Q: A tyrosine on one of the target's helices faces the binder's loops. What are the two proteins?

A: The target is a KTSC domain-containing protein from Bacillales, possibly just one domain of it, and the binder is a nanobody. All structures and binding effects here are computed, not measured.

Q: I number each chain sequentially, without an antibody scheme.

Target: MRSFFRQFLPRQNQPQEITYKELDSKLIKAARYDLATSHLYIRFHDGRELVYCRVTPYAYNAFLNADSFSDHFHSFISQRYLNYQVM

Starting nanobody: QVQLVESGGGLVQSGDSLRLSCTASGRDGIFYFMGWYRQAPGKRRELVADIDSDGEPLYADSVKGRFTISRDNTKDTVYLQMNSLKPEDTAVYYCNANDLVEQEAYWGKGTQVTVSS

In silico complex, binder last:
């Protein structure tokens, strides 16, 4: 059974880029996950953007739930997945 | 508006079983993931088990073969059957739910599980 569409209601002050979420991290500025391709997009504060390939929804869910996005990224993402720079 | 309410925690002896339940309210659809995390004093919160909307589970290595996660999407409820409990399973267990599209994580207030030797 696939997830049902959630009715979207715009919120005051929500960023117009609704597919990227800003993260509370000194390393990571924002992230976006594409469920259909299993690609995790990470924007870093230094201006780079990388895509990480074949990140399962479970792996992404663990990242979303991390106490520290930077620590989780370093431990479980940065060297685990094929990745390349976008632009 | 979204609330996650856990139940089923308690004090038990080593080798006993407990079943945790968590019911979500305040949402007009099902969550892609529901799951359980736990936190013991002085430790980081750690994943126990996750389950996707199709019922496919993922377990932490420390609980495989002892714990079983399941969900009932008609009741917006996730369950954790905990068998062969050990003192090291002592923790506050938190219900978690995520909608990956909105990137919104929801957490319950937690239920204490204490396993005495």
């Amino acid at each position: 059974m696939r997830s049902f569409f959630r009715q979207f209601l715009p919120r005051q002050n929500q960023p117009q880029e609704i597919t990227y979420k800003e993260l509370d991290s000194k390393l990571i500025k924002a992230a976006r996950y594409d469920l259909a391709t299993s690609h995790l997009y990470i924007r870093f504060h230094d201006g780079r953007e990388l895509v990480y390939c074949r990140v399962t929804p479970y792996a992404y869910n663990a990242f979303l739930n991390a106490d520290s996005f930077s620590d989780h990224f370093h431990s479980f993402i940065s060297q685990r997945y094929l990745n390349y720079q976008v632009m | 508006q979204v609330q996650l309410v856990e139940s089923g925690g308690g004090l038990v002896q080593s080798g006993d079983s407990l079943r945790l339940s968590c019911t979500a309210s305040g949402r007009d659809g099902i969550f892609y993931f529901m799951g359980w995390y736990r936190q013991a004093p002085g430790k980081r919160r750690e994943l126990v088990a996750d389950i996707d909307s199709d019922g496919e589970p993922l377990y932490a290595d420390s609980v495989k073969g002892r714990f079983t996660i399941s969900r009932d999407n008609t009741k917006d409820t996730v369950y954790l059957q905990m068998n062969s409990l050990k003192p090291e399973d002592t923790a506050v267990y938190y219900c978690n739910a995520n909608d990956l599209v909105e990137q919104e994580a929801y957490w319950g207030k937690g239920t204490q599980v204490t396993v005495s030797s």

The first step mutates the binder from R to Q at position 27 and Q to L at position 103. Is that an upgrade?

A: No, a predicted downgrade. Binder R27 has no stable contact, but Q103 in CDR3 rests on target K21 and hydrogen-bonds to Y60 and the T19 backbone. Leucine's side chain cannot form such bonds, a plausible cause, though the variant cannot be reliably placed and neither mutation is isolated.

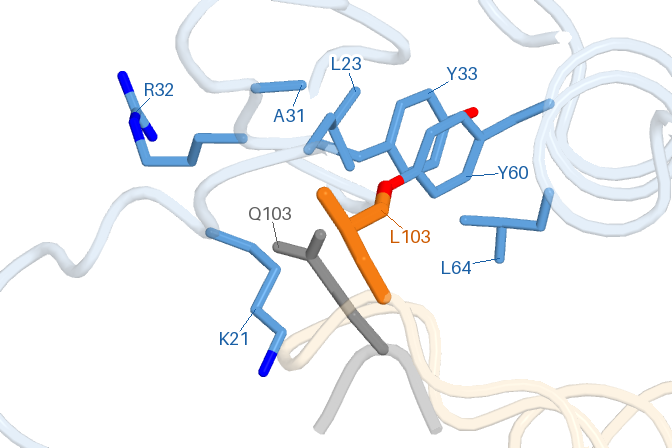
Q to L at position 103 near target K21, Y33 and Y60, with the old side chain gray, the new one orange and the target blue. Throughout, dashed lines are the polar contacts of just the one model drawn; the text follows the consensus of the predictions, so the two can differ.

Q: Does Y to F at position 32 make the binder less effective?

A: No, about equally effective in the model. Both rings at this CDR1 position lie against target L35 and P57, so the hydroxyl seems dispensable. The starting design remains the incumbent, the best so far.

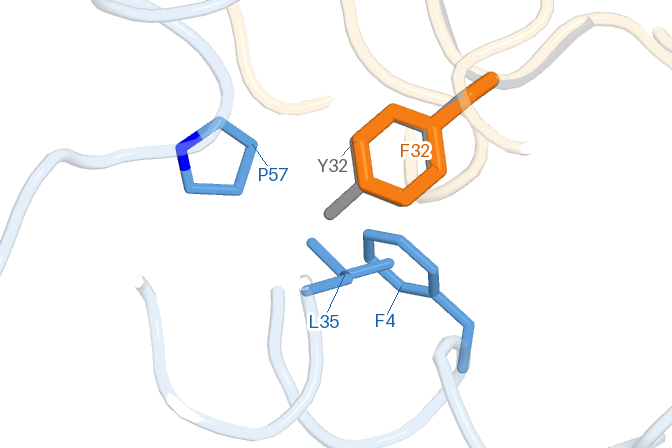
Y to F at position 32 near target L35 and P57, with the old binder overlaid on the new pose.

Q: With S to M at position 53 and Q to W at position 103, does it bind more tightly than the incumbent?

A: No, far less tightly, by prediction. No dependable pose emerges. Binder S53 has no lasting contact to lose, so suspicion again falls on replacing Q103, whose small polar amide gives way to a bulky ring.

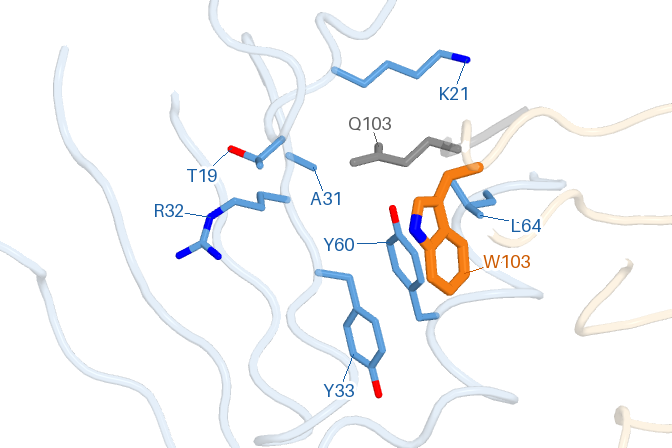
Q to W at position 103, overlaid on the earlier pose near target T19, K21 and Y60.

Q: Give me a call on Y to D at position 32: keep, cut or indifferent?

A: Indifferent; predicted binding is roughly flat, so the incumbent stays. Aspartate gives up the contacts with target L35 and P57, and the pose shifts. Apparently the binder can manage without this ring.

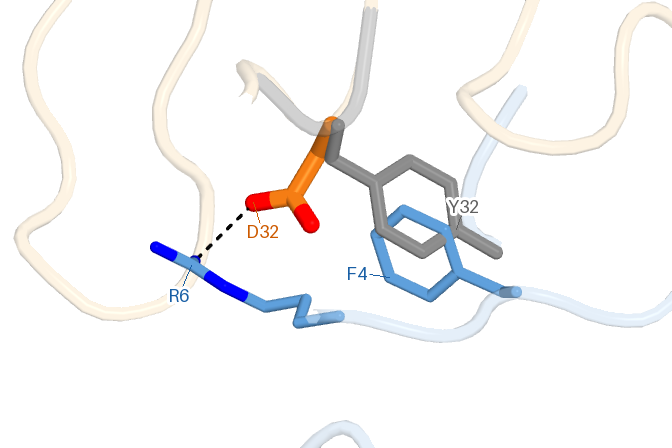
Y to D at position 32 near target F4 and R6, with the old binder overlaid on the new pose.

Q: Is E to Y at position 56, with D to I at position 99, an upgrade?

A: No, a computed downgrade. Binder E56 bonds to target Y58, that helix tyrosine, through its backbone, and D99 holds no steady contact. The variant's placement is uncertain, and the contacts don't explain why.

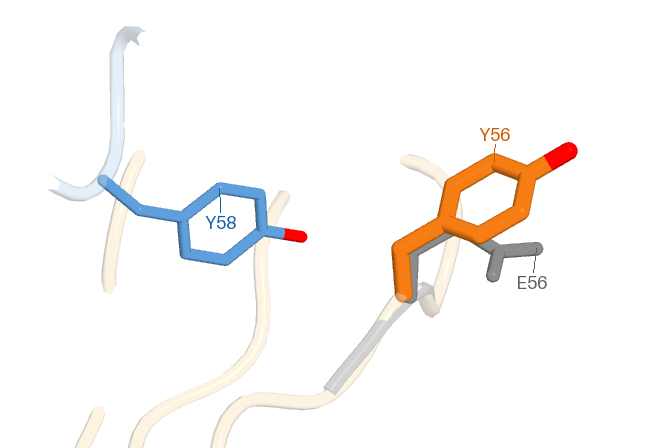
E to Y at position 56, overlaid on the earlier pose beside target Y58.

Q: Does F to D at position 33 make the binder less effective?

A: Yes, much less effective in the prediction. Binder F33 in CDR1 sits against target P57, Y58 and N61, and with aspartate no convincing pose remains. A small charged group probably cannot cover this largely nonpolar patch.

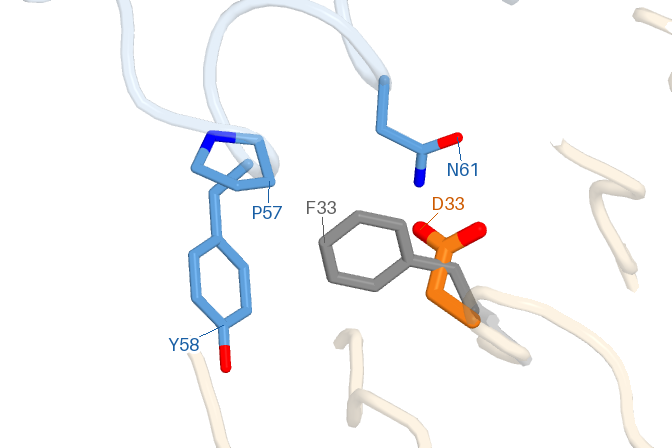
F to D at position 33, overlaid on the earlier pose near target P57, Y58 and N61.

Q: Do Y to H at position 32 and E to L at position 104 give tighter binding?

A: Yes, tighter as modelled, and both enter the incumbent. Binder H32 only grazes target L35, while L104 brushes K21, as the glutamate did, and also L64. Elsewhere in CDR3, N98 gains contact with target L64, and L100 with N61. That closer fit may help, but neither mutation can claim it alone.

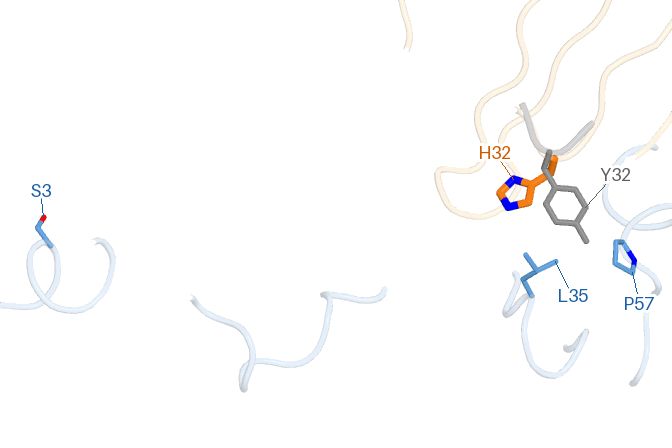
Y to H at position 32 near target S3, L35 and P57.

Q: Your call on S to Y at position 53 with L to I at position 58?

A: Keep both; predicted binding improves. In CDR2, position 53 still has no regular partner, and binder I58 meets target Y58 as the leucine did. Binder N98 stops packing against target N61. These contacts leave the gain unexplained.

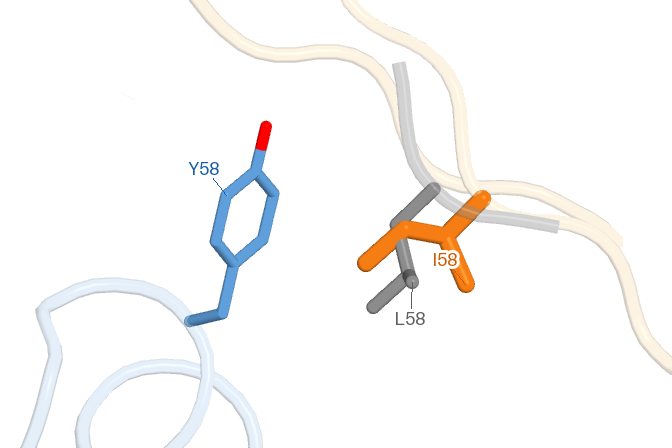
L to I at binder position 58 beside target Y58.

Q: Is I to F at position 58 an upgrade?

A: No, a large predicted downgrade. The phenylalanine loses the isoleucine's contact with target Y58, and the binder shifts. The spot may suit a compact aliphatic side chain better than a broad ring.

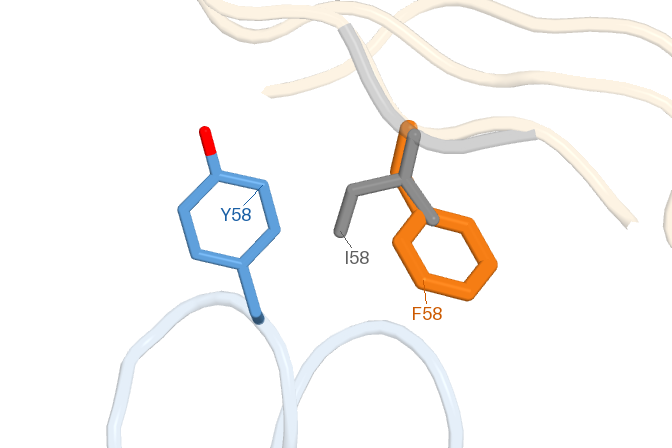
I to F at binder position 58 beside target Y58.

Q: Do D to E at position 52 and L to V at position 100 make the binder less effective?

A: Yes, the model finds it less effective. Binder D52 packs against and hydrogen-bonds to target Y58, while the longer E52 does neither. Binder L100 spans target P57, Y60 and N61, whereas the shorter V100 meets Y58 instead, in a different pose. Either change in reach could be responsible.

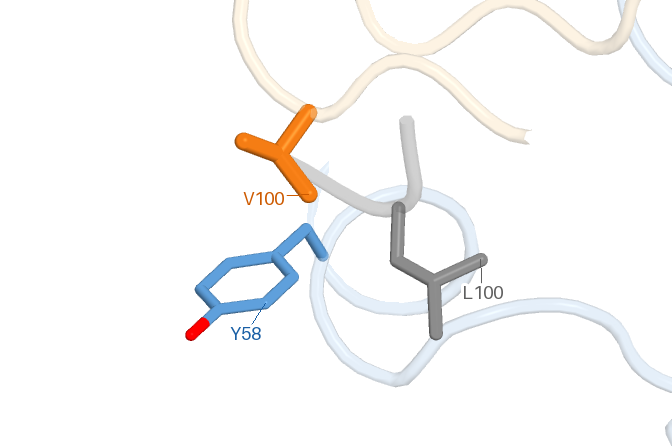
L to V at position 100 near target Y58, with the old binder overlaid on the new pose.

Q: Does the variant with F to H at position 33 bind more tightly?

A: No, it is expected to bind far less tightly. Histidine keeps target Y58 and N61 but loses P57, and binder D52 loses its hydrogen bond to Y58. A smaller, more polar ring seems a poor substitute.

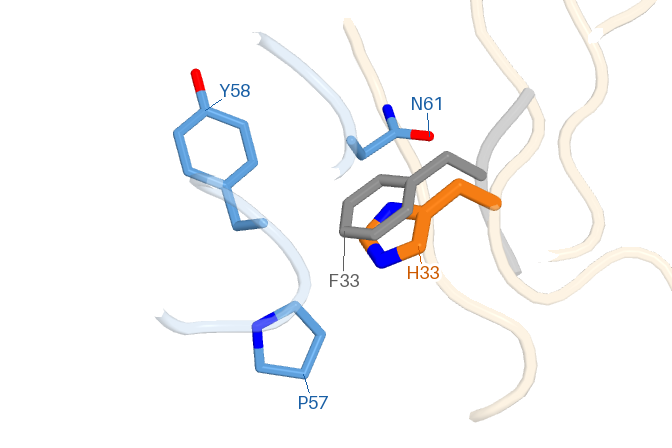
F to H at position 33 near target P57, Y58 and N61.

Q: And your call on F to H at position 33 together with I to V at position 58?

A: Cut; computed binding worsens. Binder H33 again misses target P57, V58 still touches Y58, and D52 lets go of Y58 entirely. Binder N98 regains its packing on target N61, but whether that explains the milder loss than with histidine alone is unclear.

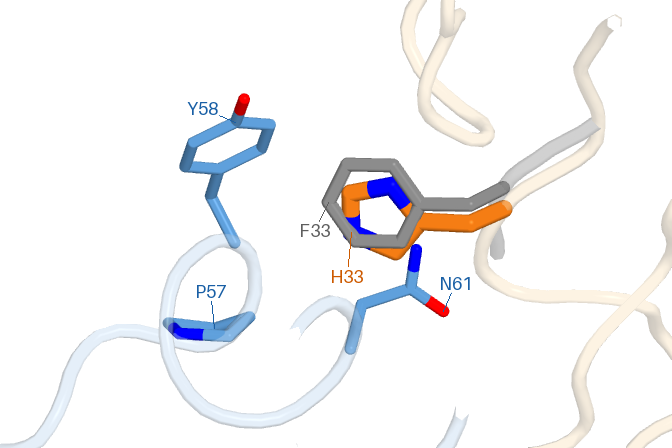
F to H at position 33 in the double mutant, near target P57, Y58 and N61.

Q: Is F to L at position 33, with E to W at position 56, an upgrade?

A: No, a steep downgrade by prediction, with no trustworthy pose. Binder E56 only skims target Y58 in the incumbent, so losing the F33 ring is the likelier cause, though the tryptophan may contribute.

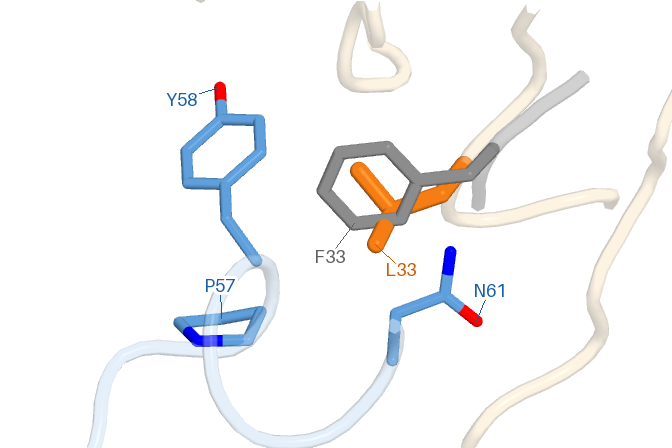
F to L at position 33 near target P57, Y58 and N61.

Q: Does L to E at position 104 make the binder less effective?

A: No, more effective in the model, and this reversion becomes the incumbent. Binder L104 hardly reaches target L64, whereas glutamate now forms a salt bridge with K21, and N98 packs against N61 again. Pairing charges appears worth more than a glancing hydrophobic touch.

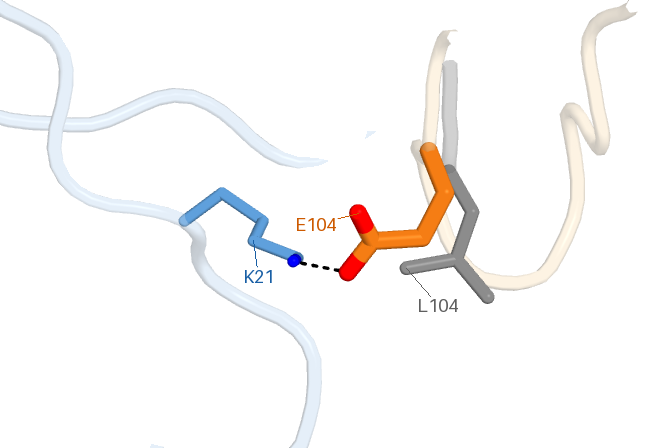
L to E at position 104 beside target K21.

Q: Does D to T at position 52 give tighter binding?

A: Yes, tighter by prediction, so it is carried forward. Threonine still packs against target Y58 without the hydrogen bond, and binder N98 again loses its packing on N61. That bond is evidently optional; a short, uncharged side chain may sit more comfortably beside the ring.

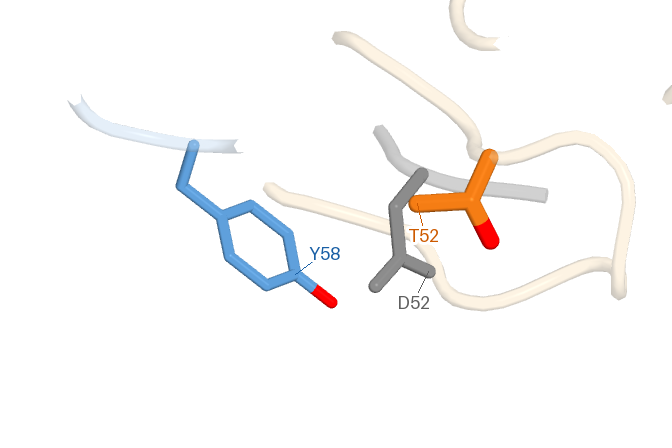
D to T at position 52 beside target Y58.

Q: Keep, cut or indifferent on F to I at position 33 with L to W at position 100?

A: Cut; predicted binding worsens sharply, and the pose becomes unreliable. Both original residues cover target P57 and N61. Losing one ring and adding a larger one nearby may spoil that fit, though the blame cannot be divided.

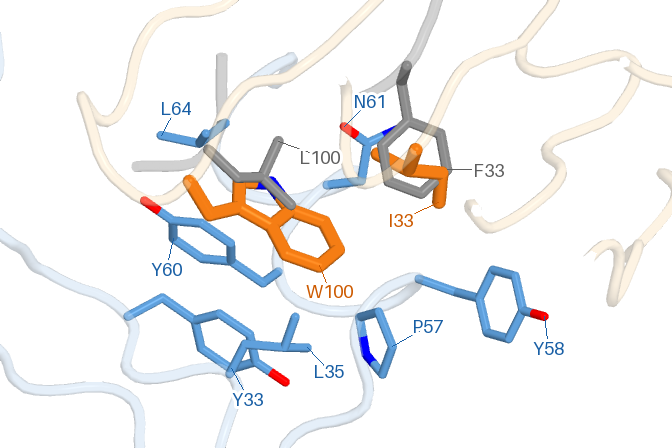
F to I at position 33 and L to W at position 100, near target P57, Y58, Y60 and N61.

Q: Which design comes out best overall?

A: The one with binder H32, T52, Y53 and I58, and E104 restored. It is predicted to bind far better than the start, with a confidently modelled interface.

Final nanobody: QVQLVESGGGLVQSGDSLRLSCTASGRDGIFHFMGWYRQAPGKRRELVADITYDGEPIYADSVKGRFTISRDNTKDTVYLQMNSLKPEDTAVYYCNANDLVEQEAYWGKGTQVTVSS

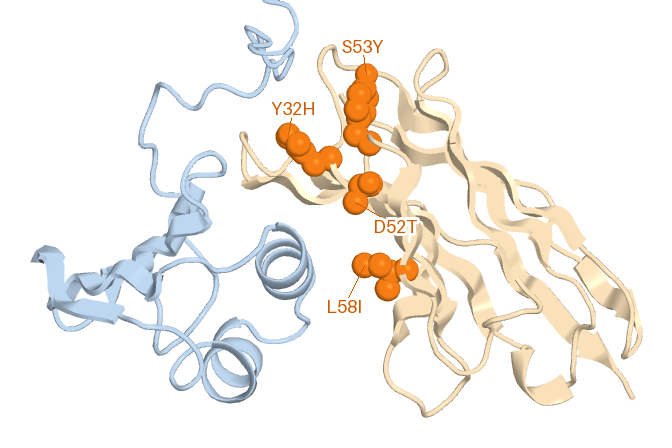
The final complex, with the target pale blue, the binder pale orange and side chains that differ from the start as orange spheres.

Q: What does this target want from a binder?

A: The predictions favor nonpolar cover for the target's helix around P57 and Y58: phenylalanine at binder position 33, leucine at 100, and compact T52 and I58 against Y58. Beside that patch they favor polar partners, with binder Q103 bonding to the backbone of target T19 and Y33, and E104 pairing with K21.

Binder D50 and N98 hydrogen-bond to target N61; Y37, N96 and N98 bond to N65; and R45 pairs with D67. These remain unmutated, so their worth is untested. Binder position 32 is tolerant.

The predictions argue against replacing binder F33 or putting phenylalanine at 58. Less certainly, since they come only in paired mutations, they disfavor hydrophobic residues at 103, aromatics at 56 and resizing L100.